Designing a minibinder against an NADH:quinone oxidoreductase

A phenylalanine, its aromatic ring carried on a helix, is the landmark of this site on the FMN-dependent NADH:quinone oxidoreductase of Dechloromonas aromatica.

The target sequence: MKILQINASARSAGANSTRLADTVTARLLARNPNAVVELRDLASHPHPVLDEPALGALFTPADQRTAEQSARVALDDALIAQVQSVDAIVLGVPMYNFGVPVQLKTWIDAIARAGVTFHYTEKGPEGLLKGKKVYVALARGGLYRDTPADSQVPYLKSVLGFLGMTDVEFIYAEGLAMGAESASKAFAEAEAQIEELIA

The starting minibinder, 63 residues long: KTPWAIIKELLQEAVDNSTGDFLADRAVFKRKAEEFVKSGELTKKEAQWALNQFYQMALLEGF

Predicted structure:
């Protein structure tokens, strides 16, 4: 079993979403002792944004690219290959301004490649990142789960599903900014969620 | 014309002539690309690469 953990927090240390992701990965390792884990910390190793030069590189055929364009596409290709190679993905995701961190959005943009991670059939789009289990570890200061204010879960379901990742579990640690008792309860409940999901 | 020049023109025409109807625009693009394969001006691989660029553009909603 190969596991990819993505830490989306802007903090390389002390992030609640990273702590929660570490707990998921530790549980996976305890239940799958031969598993291998690869870590991508987007705080210390961010991916470059999808900007006009990056679009230009993607829309240039490989044999027509400048060295700079080829190098940019190679960075995206490496992320795609990494995602294609794993059986499970653990995403540590804080809520920044009701959304996902920009560093995670940049990672998502890099892996969405026509003819590689999705394609179109006569029946519409089909995701090609199949056979993967995704765990999304959500850390939030307030309480948003199952309310219209939760913009993250519908977005992540939509974009992961479009790419073929339809087996997605969400783990919630909420109310983390509502006092020490609330935070302690939130982590205890999240740990119980993890133990139930990863039996 | 080179295959790259043909593909650039096909993609630019798709942008310029977009109807906002994805299925209709796709049908036009596929037909034009297939004509270039029949004429030998594009290989099947080059036409498929061009079609993937069309899909990438649609995903980015850049039409």
């Amino acid at each position: 079993m190969k596991i990819l953990q993505i830490n989306a927090s802007a903090r390389s240390a002390g992030a609640n979403s990273t702590r929660l992701a570490d707990t998921v990965t530790a549980r996976l390792l305890a239940r799958n002792p031969n598993a291998v884990v690869e870590l991508r910390d987007l705080a210390s190793h961010p991916h470059p944004v999808l900007d006009e030069p990056a679009l230009g590189a993607l829309f240039t055929p490989a044999d027509q690219r400048t060295a700079e364009q080829s190098a940019r596409v190679a960075l995206d290709d490496a992320l795609i290959a990494q995602v294609q190679s794993v059986d499970a993905i653990v995403l540590g995701v804080p809520m920044y301004n009701f959304g996902v961190p920009v560093q995670l959005k940049t990672w998502i943009d890099a892996i969405a490649r026509a003819g590689v991670t999705f394609h179109y059939t006569e029946k519409g789009p089909e995701g090609l990142l199949k056979g993967k289990k995704v765990y999304v570890a959500l850390a939030r200061g307030g309480l948003y789960r199952d309310t219209p204010a939760d913009s993250q879960v519908p977005y992540l379901k939509s974009v992961l599903g479009f790419l073929g990742m339809t087996d997605v579990e969400f783990i919630y640690a909420e109310g983390l900014a509502m006092g020490a008792e609330s935070a302690s309860k939130a982590f205890a409940e999240a740990e119980a969620q993890i133990e139930e999901l990863i039996a | 014309k080179t295959p790259w020049a043909i593909i650039k023109e096909l993609l630019q025409e798709a942008v310029d002539n977009s109807t906002g109807d994805f299925l209709a625009d796709r049908a036009v693009f596929k037909r034009k690309a297939e004509e270039f394969v029949k004429s030998g001006e594009l290989t099947k691989k080059e036409a498929q690469w061009a079609l993937n660029q069309f899909y990438q553009m649609a995903l980015l909603e850049g039409f």

All structures here are computed rather than measured, as is every verdict of stronger, weaker or unaltered binding. Each mutant is made from the working design, the best so far, and compared with it. Residues belong to the binder unless marked as the target's.

1. What does M57→I do in helix 3, given that the starting design has no reliable placement on the target? Prediction: Binding is essentially unchanged. The mutant cannot be placed reliably either, and M57 stays.

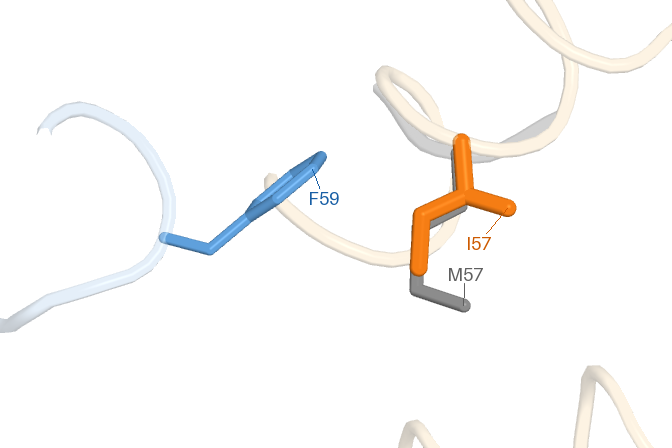
M57→I beside target F59, with the old side chain gray, the new one orange and the target's residues blue. In every panel, a dashed line is a polar contact in that particular model; the text counts only contacts that most of the models share.

2. What about F22→R in helix 2 with N52→Y in helix 3, where the old contacts are likewise unknown? Prediction: The effect is negative. With no settled binding position, there are no contacts to explain why.

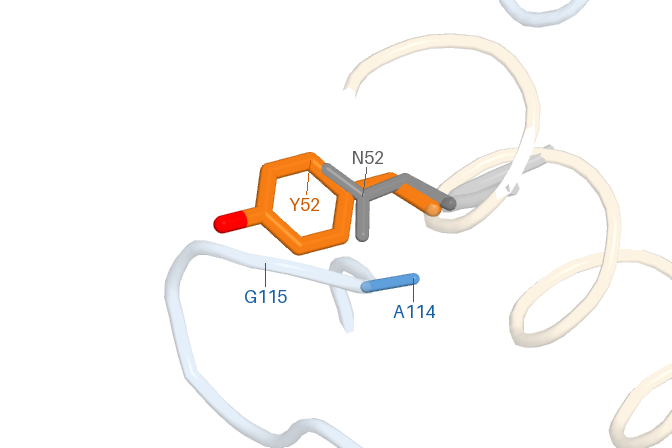
N52→Y near target A114 and G115.

3. Does it matter if L59→V shortens a hydrophobic side chain in helix 3? Prediction: Binding stays about the same. The binder's position remains uncertain, and L59 is retained.

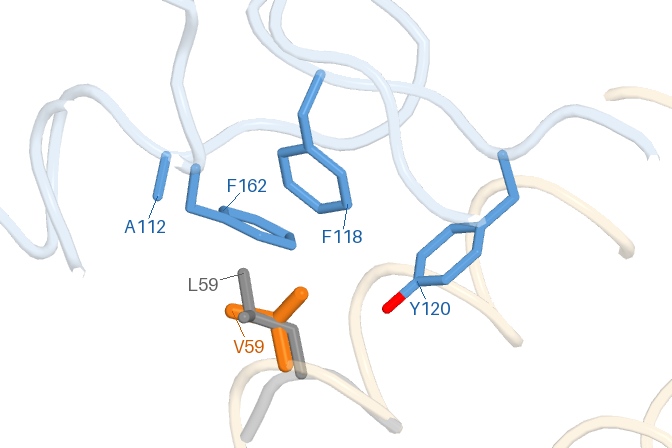
L59→V with target A112, F118, Y120 and F162.

4. How do W4→L, F22→V and Q56→K, one in each helix, fare together? Prediction: Binding is reduced. No dependable complex emerges, and the loss cannot be assigned to any one replacement.

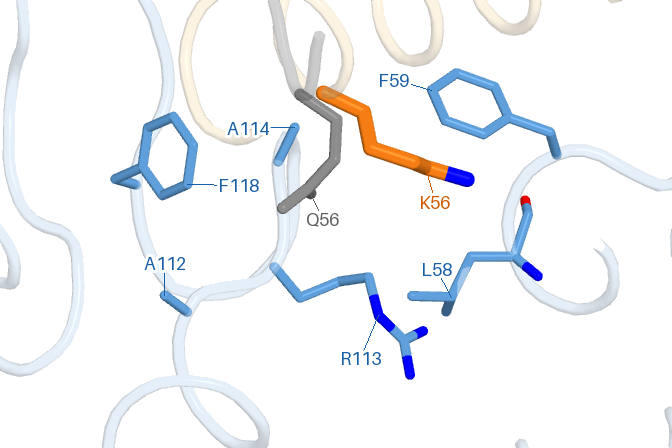
Q56→K among target L58, F59, A112, R113 and A114.

5. What if W4→I removes an aromatic side chain while N52→Y and L59→Y each add one? Prediction: The net effect is roughly neutral. Placement is still unresolved, so the working design stands.

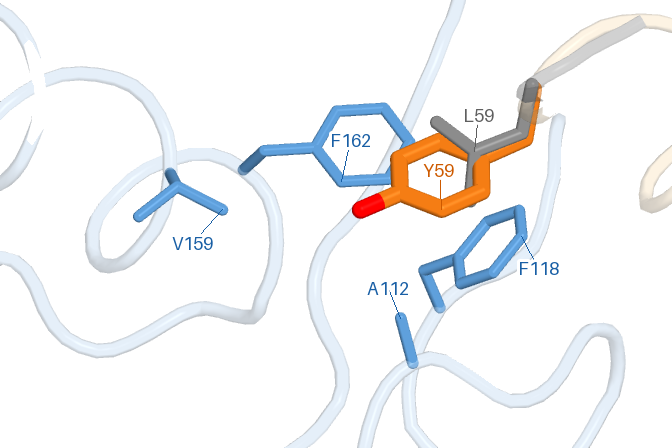
L59→Y with target A112, F118, V159 and F162.

6. What comes of adjacent tyrosines, N52→Y and Q53→Y, in place of two amides? Prediction: The pair has a negative effect. The model is too uncertain to suggest a cause.

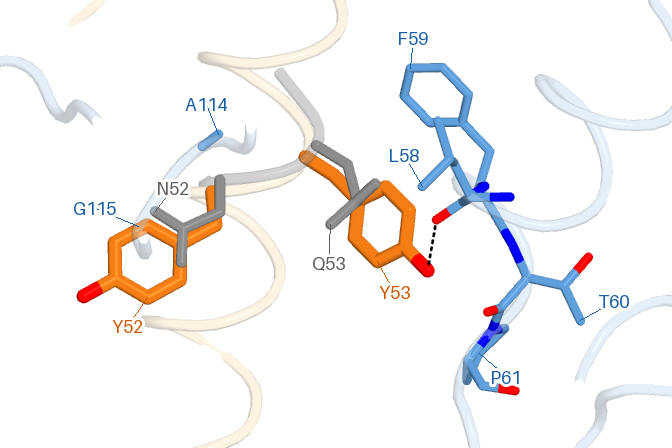
Q53→Y and N52→Y near target L58, F59, A114 and G115.

7. How does W4→V, a much smaller side chain in helix 1, behave alone? Prediction: It reduces binding. Neither version has a trustworthy position on the target, which leaves the result unexplained.

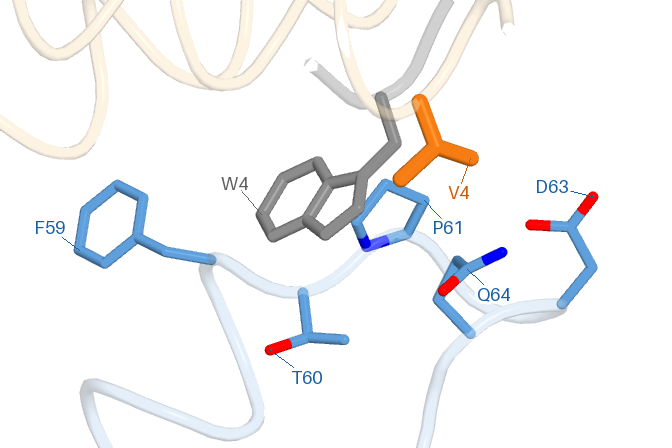
W4→V beside target F59, T60, P61 and Q64.

8. What follows from M57→R and L60→Y, two helix 3 positions with no established contacts? Prediction: Binding is greatly improved, and this mutant becomes the working design. The binder now takes up a defined position. R57 lies against target F59 and hydrogen-bonds to its backbone. Y60 nestles against target L50 and L55 and hydrogen-bonds to the backbone of target D109 and A112. Both new side chains combine a packing surface with a polar tip, which plausibly suits a hydrophobic patch edged by accessible backbone. This mutant does not separate their contributions.

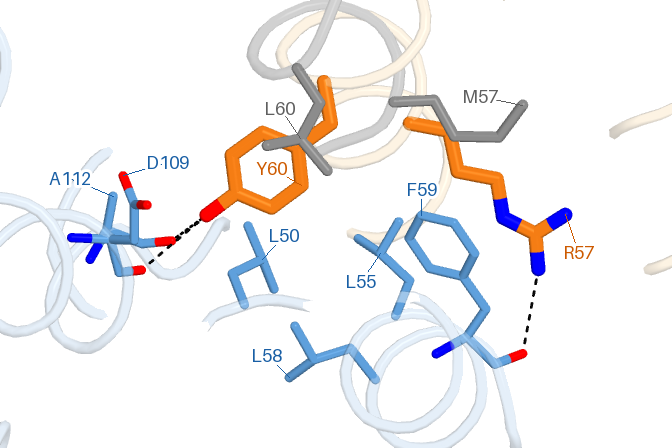
L60→Y and M57→R with target L50, L55, F59, D109 and A112.

9. What happens when N52→D, Y55→E and F63→R introduce charges? N52 touches target A114, Y55 rests on target H119 and Y120 and hydrogen-bonds to the latter's backbone, and loop residue F63 has no lasting contact. Prediction: The effect is positive, and all three are carried forward. D52 still touches target A114. E55 keeps the packing and hydrogen bond with target Y120 but leaves target H119, while R63 stays unengaged. The acids may complement nearby target R113, though no salt bridge appears and no single replacement can take the credit.

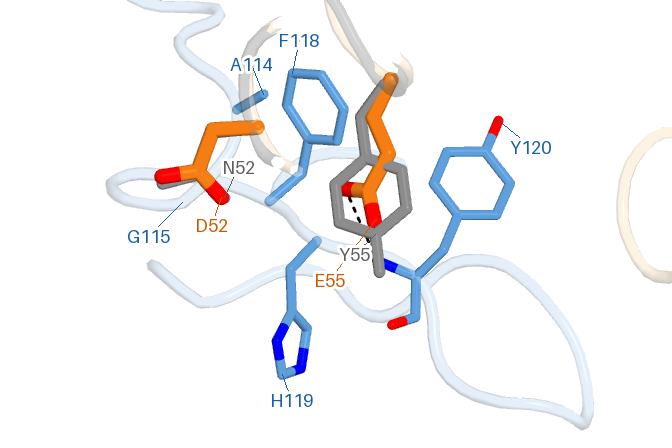
Y55→E and N52→D near target A114, H119 and Y120.

10. With W4 now resting on target P61, what does W4→L do alone? Prediction: Binding is slightly improved, and L4 joins the working design. Leucine keeps the proline contact. Q56 gains packing against target R113 and Y60 against target F59, while R57 and Y60 lose their hydrogen bonds to the target backbone. The smaller side chain may let the binder settle differently, trading polar contacts for packing.

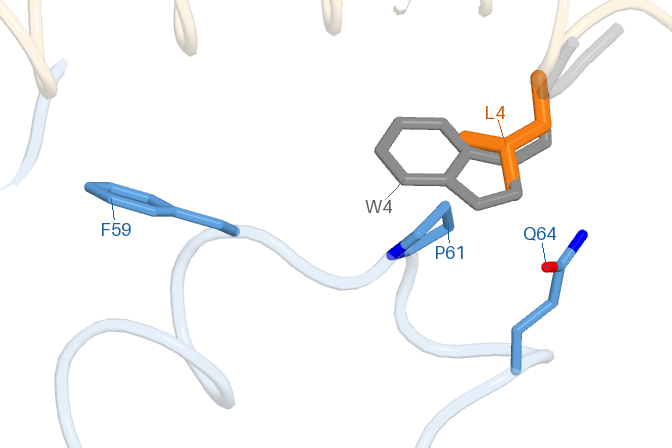
W4→L with target F59, P61 and Q64.

11. What of F54→L and R57→I, where F54 has no persistent target contact and R57 leans on target F59? Prediction: Binding is reduced. I57 still meets target F59, and K30 forms a salt bridge with target E122, but Q53 loses its hydrogen bond to target L58 and Q56 shifts from target R113 to target F59. Branched isoleucine may seat the helix less well, or L54 may disturb the binder's own packing.

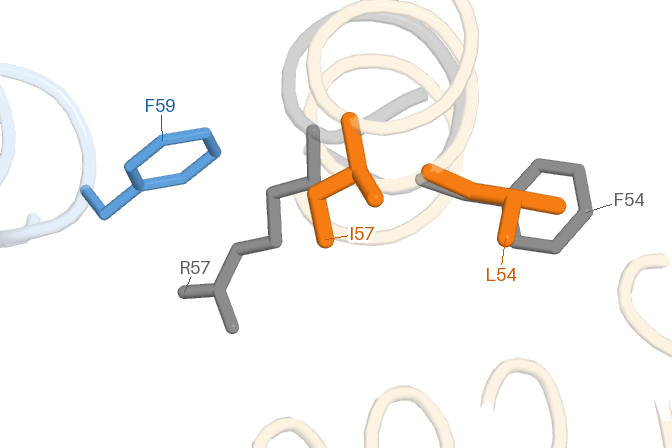
R57→I and F54→L with target F59.

12. Y60 touches target L50, L55 and F59, so what does the reversal Y60→L do? Prediction: Its effect is negative. Leucine reaches target L55 and F59 but not target L50, and Q56 parts from target R113. This lone replacement shows that tyrosine contributes, probably because its longer ring spans more of the hydrophobic patch.

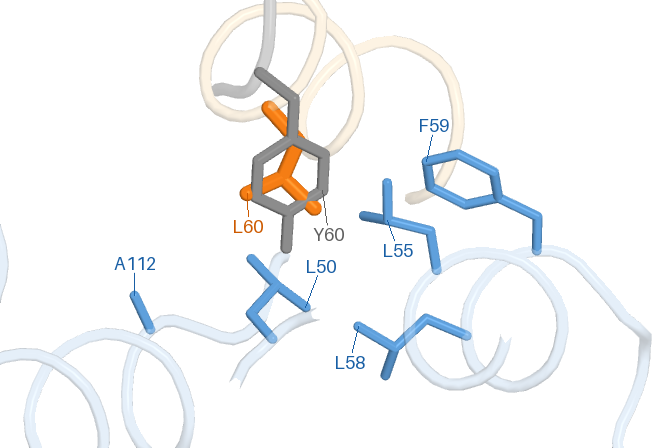
Y60→L among target L50, L55, L58 and F59.

13. How do L4→Y, Q53→M and R57→F combine? L4 touches target P61, Q53 and R57 touch target F59, and Q53 hydrogen-bonds to the backbone of target L58. Prediction: Together they reduce binding. Y4 spreads over target F59, T60, P61 and Q64, and M53 and F57 both meet target F59. However, methionine cannot make the glutamine's hydrogen bond, and Y60 loses target F59. Crowding that ring may displace more useful contacts.

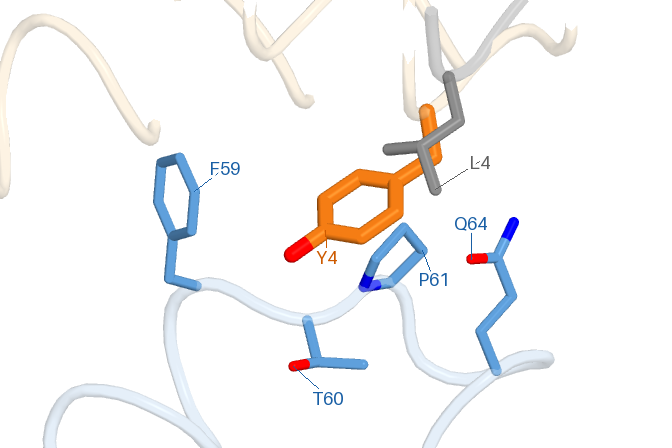
L4→Y against target F59, T60, P61 and Q64.

14. What if Q53→K accompanies Y60→L, altering the hydrogen-bond partner of target L58 and the ring over target L50, L55 and F59? Prediction: The effect is negative. K53 preserves the glutamine's hydrogen bond and packing, whereas L60 retains only target F59. Since Y60→L is unfavorable alone, the missing tyrosine is the likelier cause.

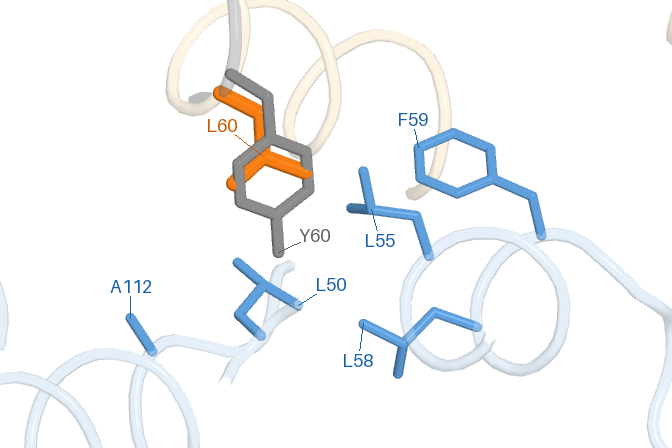
Y60→L with target L50, L55, F59 and A112.

15. What results from V15→A, S18→N and R57→I, when only R57, on target F59, has a steady contact? Prediction: Binding is reduced. A15 and N18 stay off the interface, and I57 keeps target F59. Despite new contacts elsewhere, Q53 loses its bond to target L58 and Q56 leaves target R113. The resemblance to mutant 11 points toward the shared isoleucine, without isolating it.

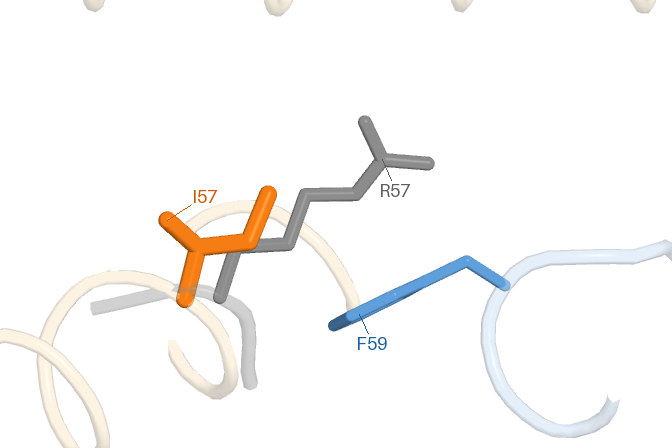
R57→I beside target F59.

16. D52 touches target A114 and R57 touches target F59, so what happens when D52→N and R57→M restore the starting residues? Prediction: The effect is strongly negative. Both contacts persist and Q56 picks up target F59, but Q53 loses its hydrogen bond to target L58. These shifts hardly explain so large a drop. Removing the two charges may matter, in unknown shares.

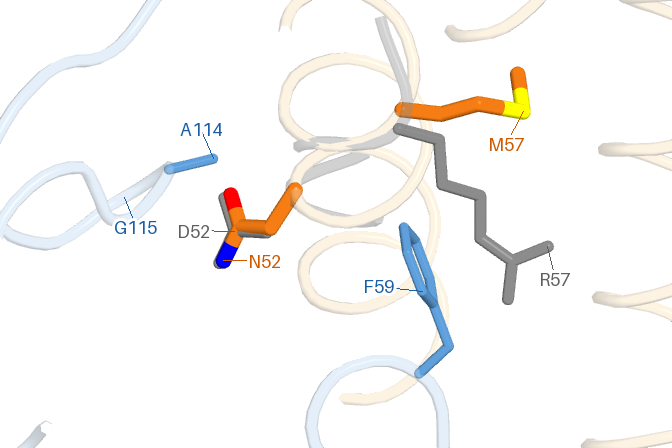
D52→N and R57→M with target F59, A114 and G115.

17. How do L4→Q and R26→Y fare? L4 sits on target P61, while R26 in helix 2 lies along target Y120 and T121 and hydrogen-bonds to the former's backbone. Prediction: Binding is reduced. Y26 keeps the arginine's contacts and adds target E122, but Q4 leaves the proline and only grazes target Q64. Losing that hydrophobic contact is a plausible cause, as is losing a positive charge near the target's glutamate.

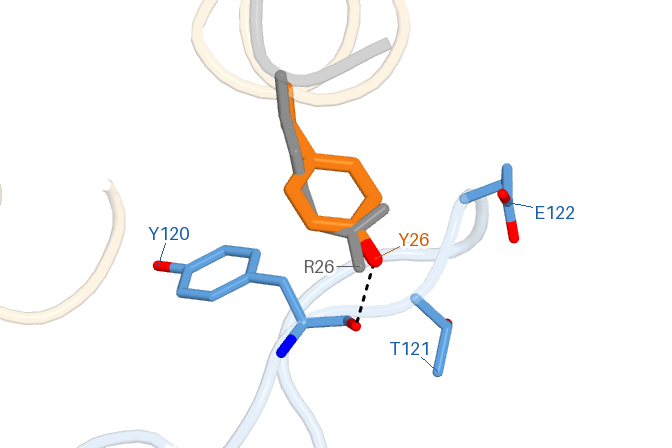
R26→Y with target Y120, T121 and E122.

The best design overall is mutant 10, which carries W4→L, N52→D, Y55→E, M57→R, L60→Y and F63→R. Its predicted binding is greatly improved over the start, and its interface is modelled with moderate confidence.

Its sequence: KTPLAIIKELLQEAVDNSTGDFLADRAVFKRKAEEFVKSGELTKKEAQWALDQFEQRALYEGR

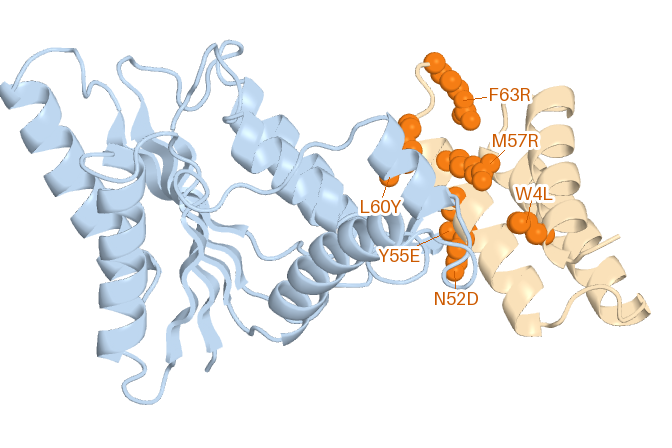
The whole final complex, with the target pale blue, the binder pale orange and side chains that differ from the start as orange spheres.

What does this target want from a binder? The predictions favor an interface carried mainly by helix 3, with W49, Q53, R57 and Y60 gathered around target F59. The clearest preference is for tyrosine over leucine at position 60, reaching target L50 as well as target L55. Long, charged arginine appears preferable at 57, although it is never replaced alone. Polar side chains engage the target backbone: Q53 at target L58, Q56 at target A112 and A114, and R26 and E55 at target Y120.

Around them, L59 packs against target F118 and F162, F22 against target Y120 and L23 against target G124, while leucine at position 4 is slightly favored over tryptophan on target P61. Acids at 52 and 55 are supported only as part of a group. The predictions argue against shortening Y60 and, less directly, against hydrophobic replacements at 57, glutamine at 4 and extra bulk around target F59. Added contacts alone, even a salt bridge to target E122, do not ensure better predicted binding.